# Minibinder variants against spinach chloroplast ATP synthase epsilon chain

The target is the chloroplastic ATP synthase epsilon chain from Spinacia oleracea.

Target sequence: MTLNLCVLTPNRSIWNSEVKEIILSTNSGQIGVLPNHAPTATAVDIGILRIRLNDQWLTLALMGGFARIGNNEITILVNDAERGSDIDPQEAQQTLEIAEANLRKAEGKRQKIEANLALRRARTRVEASNTISS

Starting binder: NISEKEFDREFDKVFKEFLRLYRIYMKNGGEENRELRKKLKKEFKALFAKARRLYRIYLASLQ

This is the structural model for those sequences.
């Protein structure tokens, strides 16, 4: 039994095929989705999506959005997403260091909110780039 | 407060509207069409905001 997974951003399709399982980061924690999962809709946090194919796991970095699950279909709409394998680990680490510095320099509420979001995105990209399939 | 059926219908409309905008982008949003890309970016932003509000209302209905 499989799930039909579709992951879209406004300007591209990141994933559109059958999978065995996913682990999705939501605003209330991680949820695992297997075939015949009950219908649900949820906010998707900035975080990792893990996708199980037959004998391997793949990782996407998701930049927040929404998901709809039901009838063995999963549709995930996100602001942005990257496959972990497409992320240059060195670039991701450099972006993280810049984001950390920007947070330390941030002055005022708006700058701090923006710096924290950038930091969360950068951490997620580093995590996705370094995740080894198991 | 909204019912689960109402929420499912409204969320489905959000997903259908996302796909409509996505198809317009894929047909016409090439790099030379900056004004369309700018307009669509605003529309996607508004759609995500609508989805966030709808989801918050639904969660409040479950308590």
């Amino acid at each position: 039994m499989t799930l039909n997974l579709c992951v879209l951003t406004p300007n591209r399709s990141i994933w559109n095929s059958e999978v065995k399982e996913i682990i999705l980061s939501t605003n209330s924690g991680q949820i695992g989705v297997l075939p015949n999962h009950a219908p649900t809709a949820t906010a998707v946090d900035i975080g990792i999506l893990r996708i199980r194919l037959n004998d391997q796991w793949l990782t996407l970095a998701l930049m927040g959005g929404f998901a709809r699950i039901g009838n063995n279909e999963i549709t995930i709409l996100v602001n942005d997403a990257e496959r972990g394998s497409d992320i240059d680990p060195q670039e991701a680490q450099q972006t993280l260091e810049i984001a950390e510095a920007n947070l330390r320099k941030a002055e005022g509420k708006r700058q701090k909110i923006e710096a924290n979001l950038a930091l969360r995105r950068a951490r997620t990209r580093v995590e996705a780039s370094n995740t080894i399939s198991s | 407060n909204i019912s689960e059926k109402e929420f499912d219908r409204e969320f489905d409309k959000v997903f259908k509207e996302f796909l409509r905008l996505y198809r317009i982008y894929m047909k016409n949003g090439g790099e030379e069409n900056r004004e369309l890309r700018k307009k669509l970016k605003k529309e996607f932003k508004a759609l995500f905001a609508k989805a966030r509000r709808l989801y918050r209302i639904y969660l409040a209905s479950l308590q």

All structures and all gains or losses in binding described here are computed predictions, untested by measurement.

## 1. Phe11Ile, Phe15Gln, Phe18Ser, Tyr55Asp

The starting binder is the first reference. On its first helix, Phe11 touches target Ala41 and Phe66, Phe15 covers target Phe66, Ala67, Arg68, Thr75 and Leu77, and Phe18 meets target Leu8, Thr9, Pro10 and Leu77. On its second, Tyr55 lies against target Thr42 and Ala43, hydrogen bonding to the threonine.

Replacing all four is predicted to weaken binding greatly. No reliable pose emerges, but stripping so many rings from a largely nonpolar surface is a plausible cause.

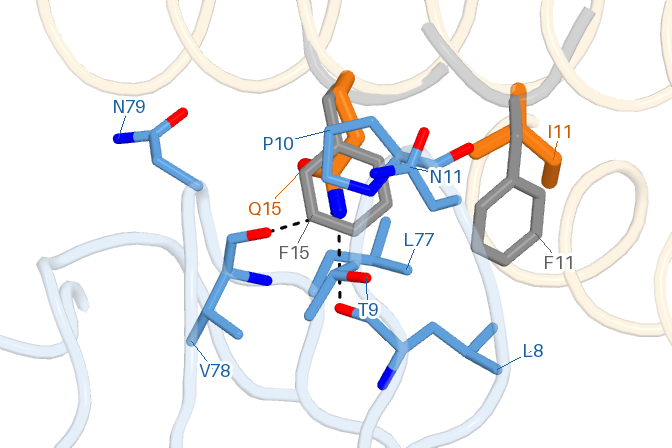
Phe15Gln and Phe11Ile, with the old binder overlaid on the new pose, showing old side chains in gray, new ones in orange and target residues including Leu8, Pro10 and Leu77 in blue. Throughout, dashed lines are the polar contacts of just the one model drawn; a bond that most other predictions lack is treated as absent in the text.

## 2. Lys45His, Phe48Ile

On the binder's second helix, Lys45 has no lasting partner, while Phe48 rests on target Phe66, Leu77, Val78 and Asn79.

This candidate is predicted to bind much worse and is dropped. Its placement is too uncertain to read contacts. The ring at position 48 may matter in this background, though neither edit is tested alone.

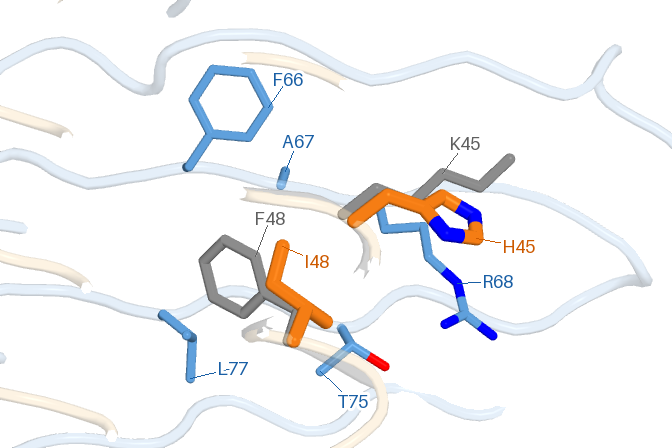
Phe48Ile and Lys45His with target Phe66, Arg68 and Leu77, the old binder overlaid on the new pose.

## 3. Tyr22Leu, Phe44Met, Arg52Val, Tyr55Thr

Binder Tyr22 contacts target Leu8, Pro10, Asn11 and Arg12 and hydrogen bonds to the backbone of target Ser13. Binder Phe44 touches target Pro10, Arg52 touches target Phe66, and Tyr55 sits on target Thr42 and Ala43.

The edits are predicted to weaken binding, so the reference stays. In a shifted pose, Leu22 keeps only target Arg12, Met44 moves to target Asn11, and Val52 and Thr55 both meet target Phe66. A new salt bridge from binder Asp8 to target Arg68 apparently cannot offset the lost packing and tyrosine hydrogen bonds.

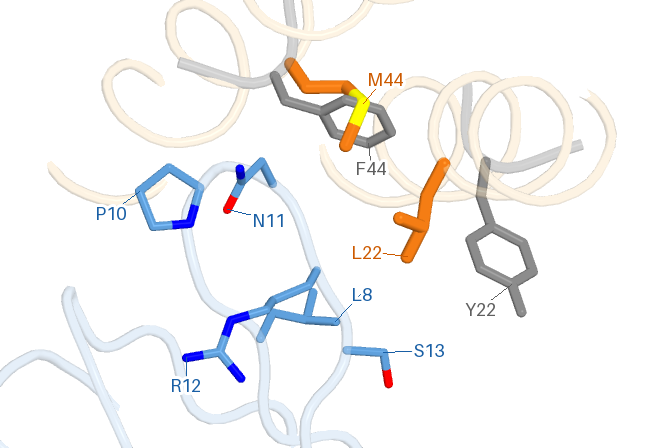
Tyr22Leu and Phe44Met with target Leu8 and Pro10 through Ser13, the old binder overlaid on the new pose.

## 4. Phe7Tyr, Phe11Leu, Tyr22Asp, Arg52Met

Binder Phe7 grazes target Ala41, Phe11 and Arg52 share target Phe66, and Tyr22 lies along the loop around target Pro10.

Binding is predicted to be far weaker, and the candidate is set aside. There is no dependable pose to inspect. One possibility is that the short, charged Asp22 pays for shedding water near target Leu8 without replacing the ring's packing.

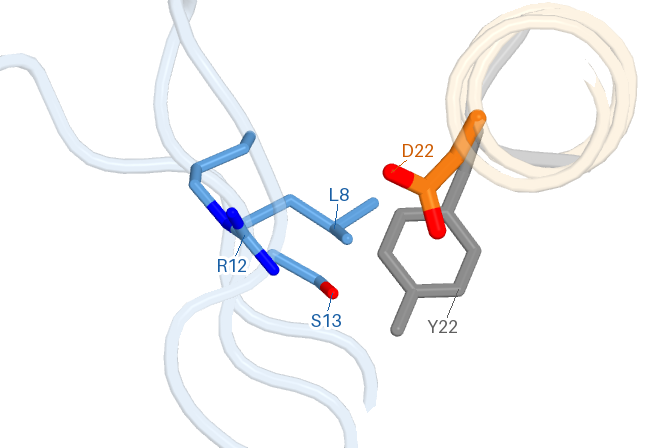
Tyr22Asp with target Leu8, Arg12 and Ser13, the old binder overlaid on the new pose.

## 5. Tyr22His, Phe48Ile

Binder Tyr22 spans target Leu8 and Pro10 through Ser13, and Phe48 reaches from target Phe66 to Asn79.

The pair is predicted to bind much worse and is not kept. His22 touches target Leu8 and hydrogen bonds to the target backbone at Thr9 and Pro10. Ile48 meets target Gly65, Val78 and Asn79 but misses Phe66 and Leu77. Binder Phe15 also loses target Ala67 and Arg68, suggesting that packing loosens beyond the edited sites.

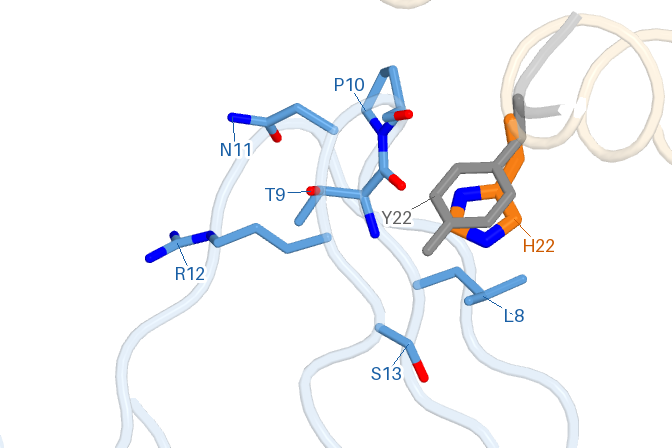
Tyr22His beside target Leu8 through Ser13.

## 6. Phe15Lys, Phe18Asn, Tyr25His, Phe44Tyr

Binder Phe15 and Phe18 share target Leu77, Phe18 and Phe44 share target Pro10, and Tyr25 leans on target Asn11.

These edits are predicted to weaken binding sharply, leaving the reference unchanged. The pose is unresolved. As in candidate 1, polar side chains at positions 15 and 18 probably suit the hydrophobic surface poorly.

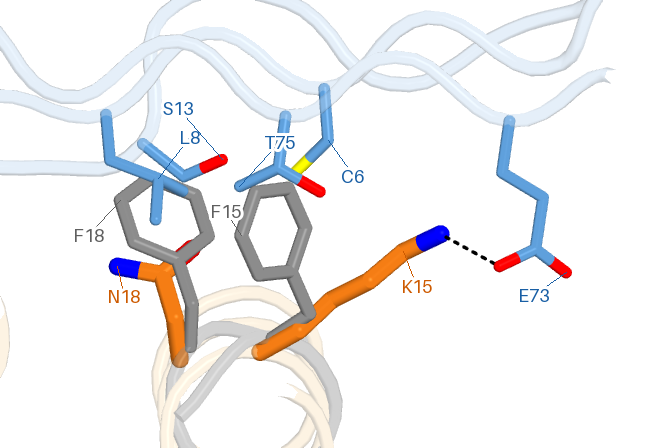
Phe15Lys and Phe18Asn with target Leu8, Ser13 and Thr75, the old binder overlaid on the new pose.

## 7. Phe11Ile, Tyr22His, Phe44Met, Lys45His

Binder Phe11 contacts target Ala41 and Phe66, Tyr22 and Phe44 both touch target Pro10, and Lys45 makes no persistent contact.

This candidate is predicted to bind better and becomes the reference. Ile11 retains target Phe66. His22 sits on target Leu8 and Pro10 and hydrogen bonds to the target backbone at Thr9 and Arg12. Binder Met44, His45 and Phe48 also gather around that proline. A closer fit to this loop may outweigh losses such as the bond from Tyr55 to target Thr42, but no single edit can take the credit.

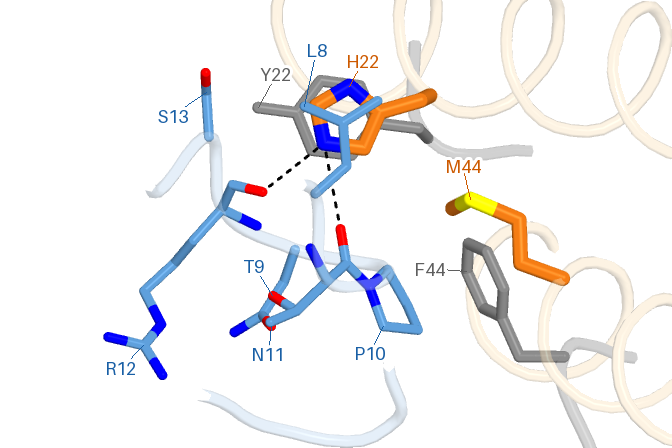
Tyr22His and Phe44Met beside target Leu8 through Ser13.

## 8. Tyr25Thr, His45Asn

Binder Tyr25 rests against target Asn11, and His45 against target Pro10.

The edits are predicted to strengthen binding slightly, and both carry forward. The smaller Thr25 and Asn45 only brush the loop, so the contacts do not explain the gain.

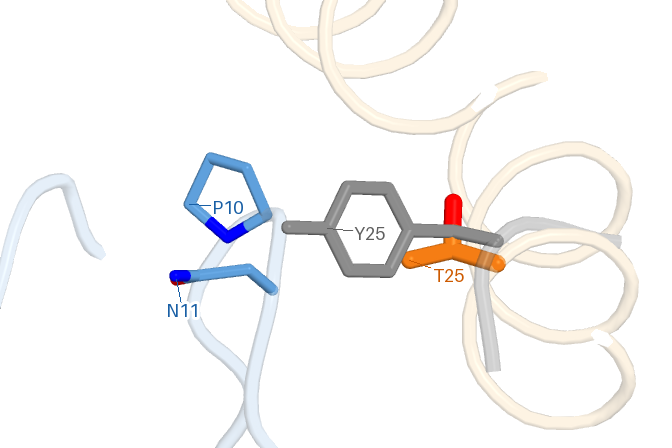
Tyr25Thr near target Pro10 and Asn11.

## 9. Met44Tyr, Asn45Tyr, Phe48Tyr, Arg52Thr

Binder Met44 touches target Pro10, which Asn45 only skims. Phe48 contacts target Pro10, Leu77, Val78 and Asn79, and Arg52 just reaches the last of these.

The candidate is predicted to bind far worse and is discarded. Tyr44 lies on target Thr9 and Pro10, Tyr45 grazes target Asn79, and Thr52 meets target Phe66. Tyr48 hydrogen bonds to target Asn79 and the Gly65 backbone but leaves Leu77 and Val78. Binder Phe18 and His22 both lose target Pro10, so the added bulk may displace useful packing.

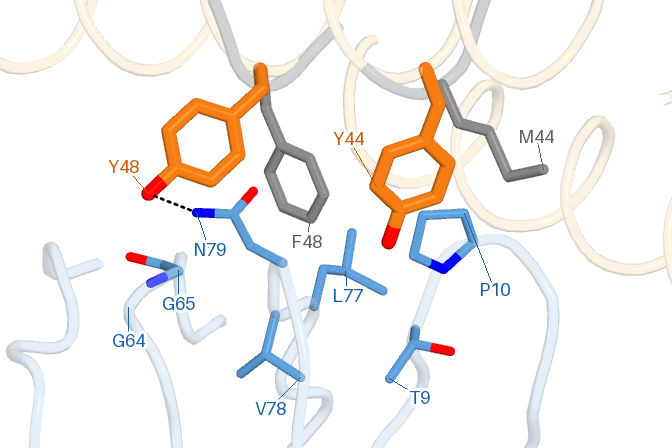
Phe48Tyr and Met44Tyr among target Pro10, Gly65, Leu77 and Asn79.

## 10. Thr25Tyr, Phe48Ile

Binder Thr25 has only glancing contact with target Pro10 and Asn11. Phe48 sits against target Pro10 and Leu77 through Asn79.

Together the edits are predicted to strengthen binding, giving a new reference. Tyr25 regains target Asn11, and Ile48 fits against target Gly65, Leu77, Val78 and Asn79. Hydrogen bonds appear from binder Asn45 to target Asn79, and from binder Arg52 to the target backbone at Val44 and Gly65.

The smaller isoleucine may let these polar neighbors approach. It also appears in candidates 2 and 5, both predicted to bind much worse, so its value probably depends on the surrounding residues.

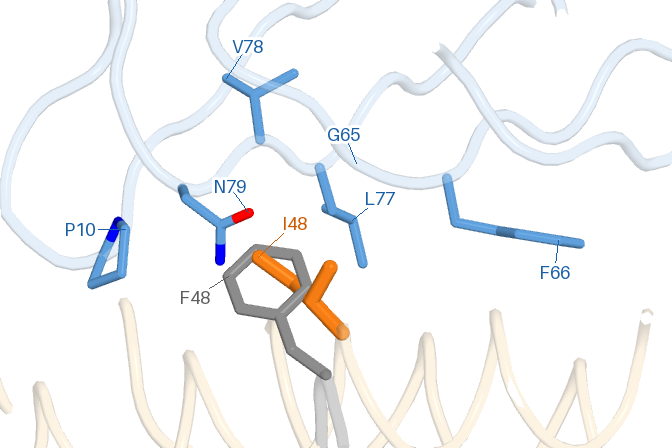
Phe48Ile among target Pro10, Gly65, Phe66 and Leu77 through Asn79.

## 11. Lys38Arg, Lys41Arg

Early in the binder's second helix, Lys38 has no stable target contact and Lys41 touches target Pro10.

Predicted binding is essentially unchanged, and the reference keeps its lysines. Arg38 remains unengaged and Arg41 holds the same proline, as might be expected when one long, positive side chain replaces another.

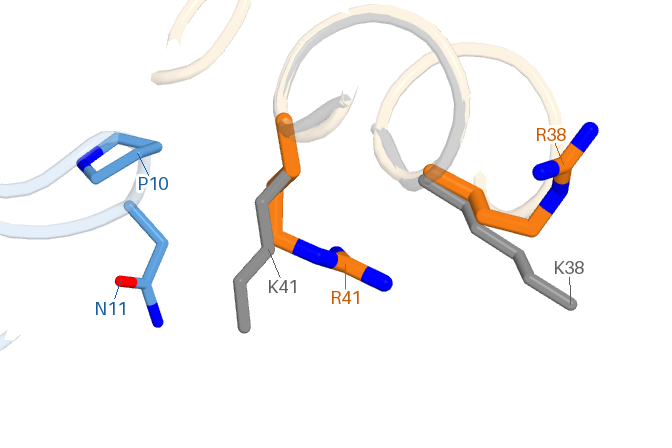
Lys41Arg and Lys38Arg with target Pro10 and Asn11.

## 12. Phe18Val, Tyr25Asn

Binder Phe18 bridges target Leu8, Pro10 and Leu77, while Tyr25 contacts target Asn11.

The candidate is predicted to bind about as well as the reference, which stays. Val18 keeps only target Leu77, but Asn25 hydrogen bonds to target Asn11 and the Pro10 backbone, and binder Met26 picks up target Arg12. These gains may balance the lost packing. Valine also keeps position 18 nonpolar, unlike the earlier serine and asparagine.

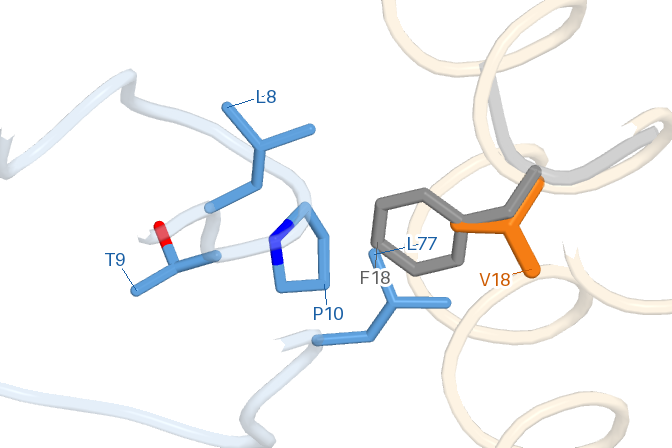
Phe18Val facing target Leu8, Thr9, Pro10 and Leu77.

## 13. Tyr25Val, Met26Thr

Late in the binder's first helix, Tyr25 lies on target Asn11, which Met26 scarcely reaches.

The edits leave predicted binding about level and are not adopted. Val25 and Thr26 make only faint contact, while binder Lys41 gains a hydrogen bond to target Asn11. This edge of the interface seems tolerant, perhaps because neighbors can compensate.

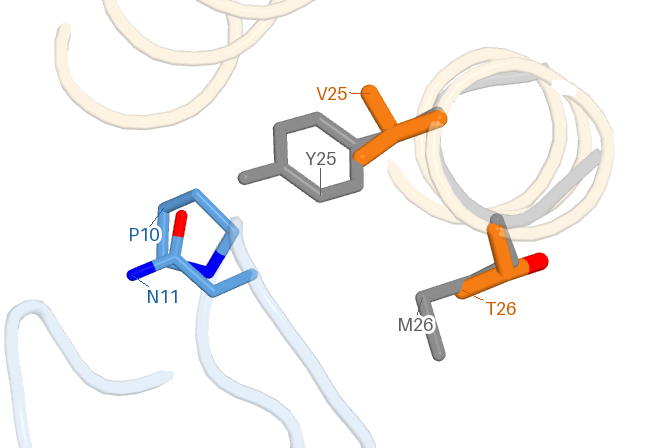
Tyr25Val and Met26Thr near target Pro10 and Asn11.

## 14. Lys13Ala, Tyr55His

Binder Lys13 has no regular partner on the target. Tyr55 covers target Thr42, Ala43 and Phe66 and hydrogen bonds to the threonine.

No appreciable change in binding is predicted, and the reference holds. Ala13 is likewise uninvolved. His55 covers the same residues and bonds to the backbone of target Ala43 instead, suggesting that either polar ring can serve here.

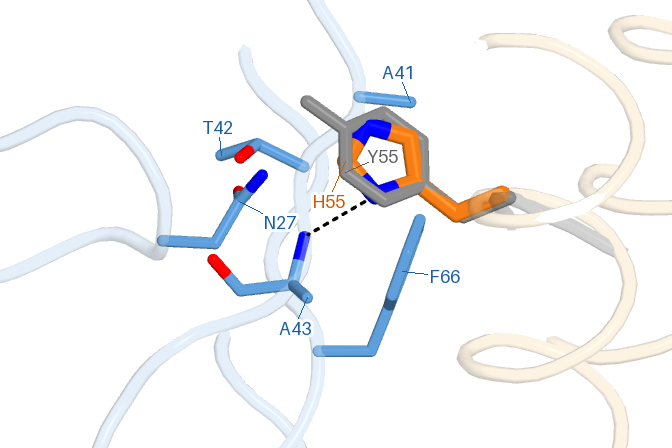
Tyr55His beside target Thr42, Ala43 and Phe66.

## 15. Phe15Ile, His22Glu

Binder Phe15 spreads over target Phe66, Ala67, Arg68, Thr75 and Leu77. His22 contacts target Leu8 and Pro10 and bonds to the target backbone at Thr9 and Arg12.

This pair is predicted to weaken binding severely and is rejected. Ile15 reaches only target Thr75. Glu22 hydrogen bonds to the target backbone at Arg12 and Ser13 but gives up Leu8 and Pro10. Lost ring packing is the likely cause, although the two edits cannot be separated.

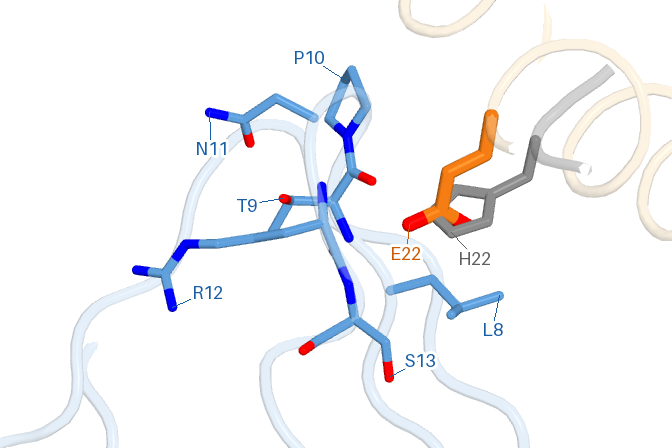
His22Glu beside target Leu8 through Ser13.

## The best design and what the target favors

Candidate 10 is the best overall and is predicted to bind far better than the start. It carries Phe11Ile, Tyr22His, Phe44Met, Lys45Asn and Phe48Ile.

Final binder: NISEKEFDREIDKVFKEFLRLHRIYMKNGGEENRELRKKLKKEMNALIAKARRLYRIYLASLQ

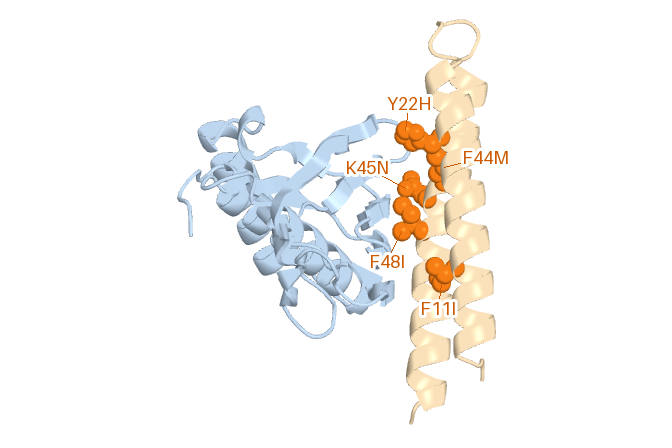
The whole final complex, with the target pale blue, the binder pale orange and side chains that differ from the start as orange spheres.

The predictions favor a hydrophobic center over the target's strands. Binder Phe15 provides a broad ring across target Phe66 and Leu77, supported by nonpolar residues at 11, 18, 48 and 51. Isoleucine is favored at 48 only in the later background, which includes Met44 and Asn45. Around target Pro10, the favored combination is histidine at 22, which both packs and bonds to backbone, with flexible methionine at 44.

Polar contacts border this center in the model: binder Asp12 forms a salt bridge with target Arg68, Asn45 bonds to target Asn79, Arg52 bonds to the target backbone, and tyrosine or histidine at 55 covers target Thr42 and Ala43. Binder positions 13, 25, 26, 38 and 41 appear more forgiving.

Since every candidate combines edits, the cautions are inferences. The predictions disfavor losing the ring at 15, polar residues at 15 and 18, acidic residues at 22, and crowding 44, 45 and 48 with tyrosines.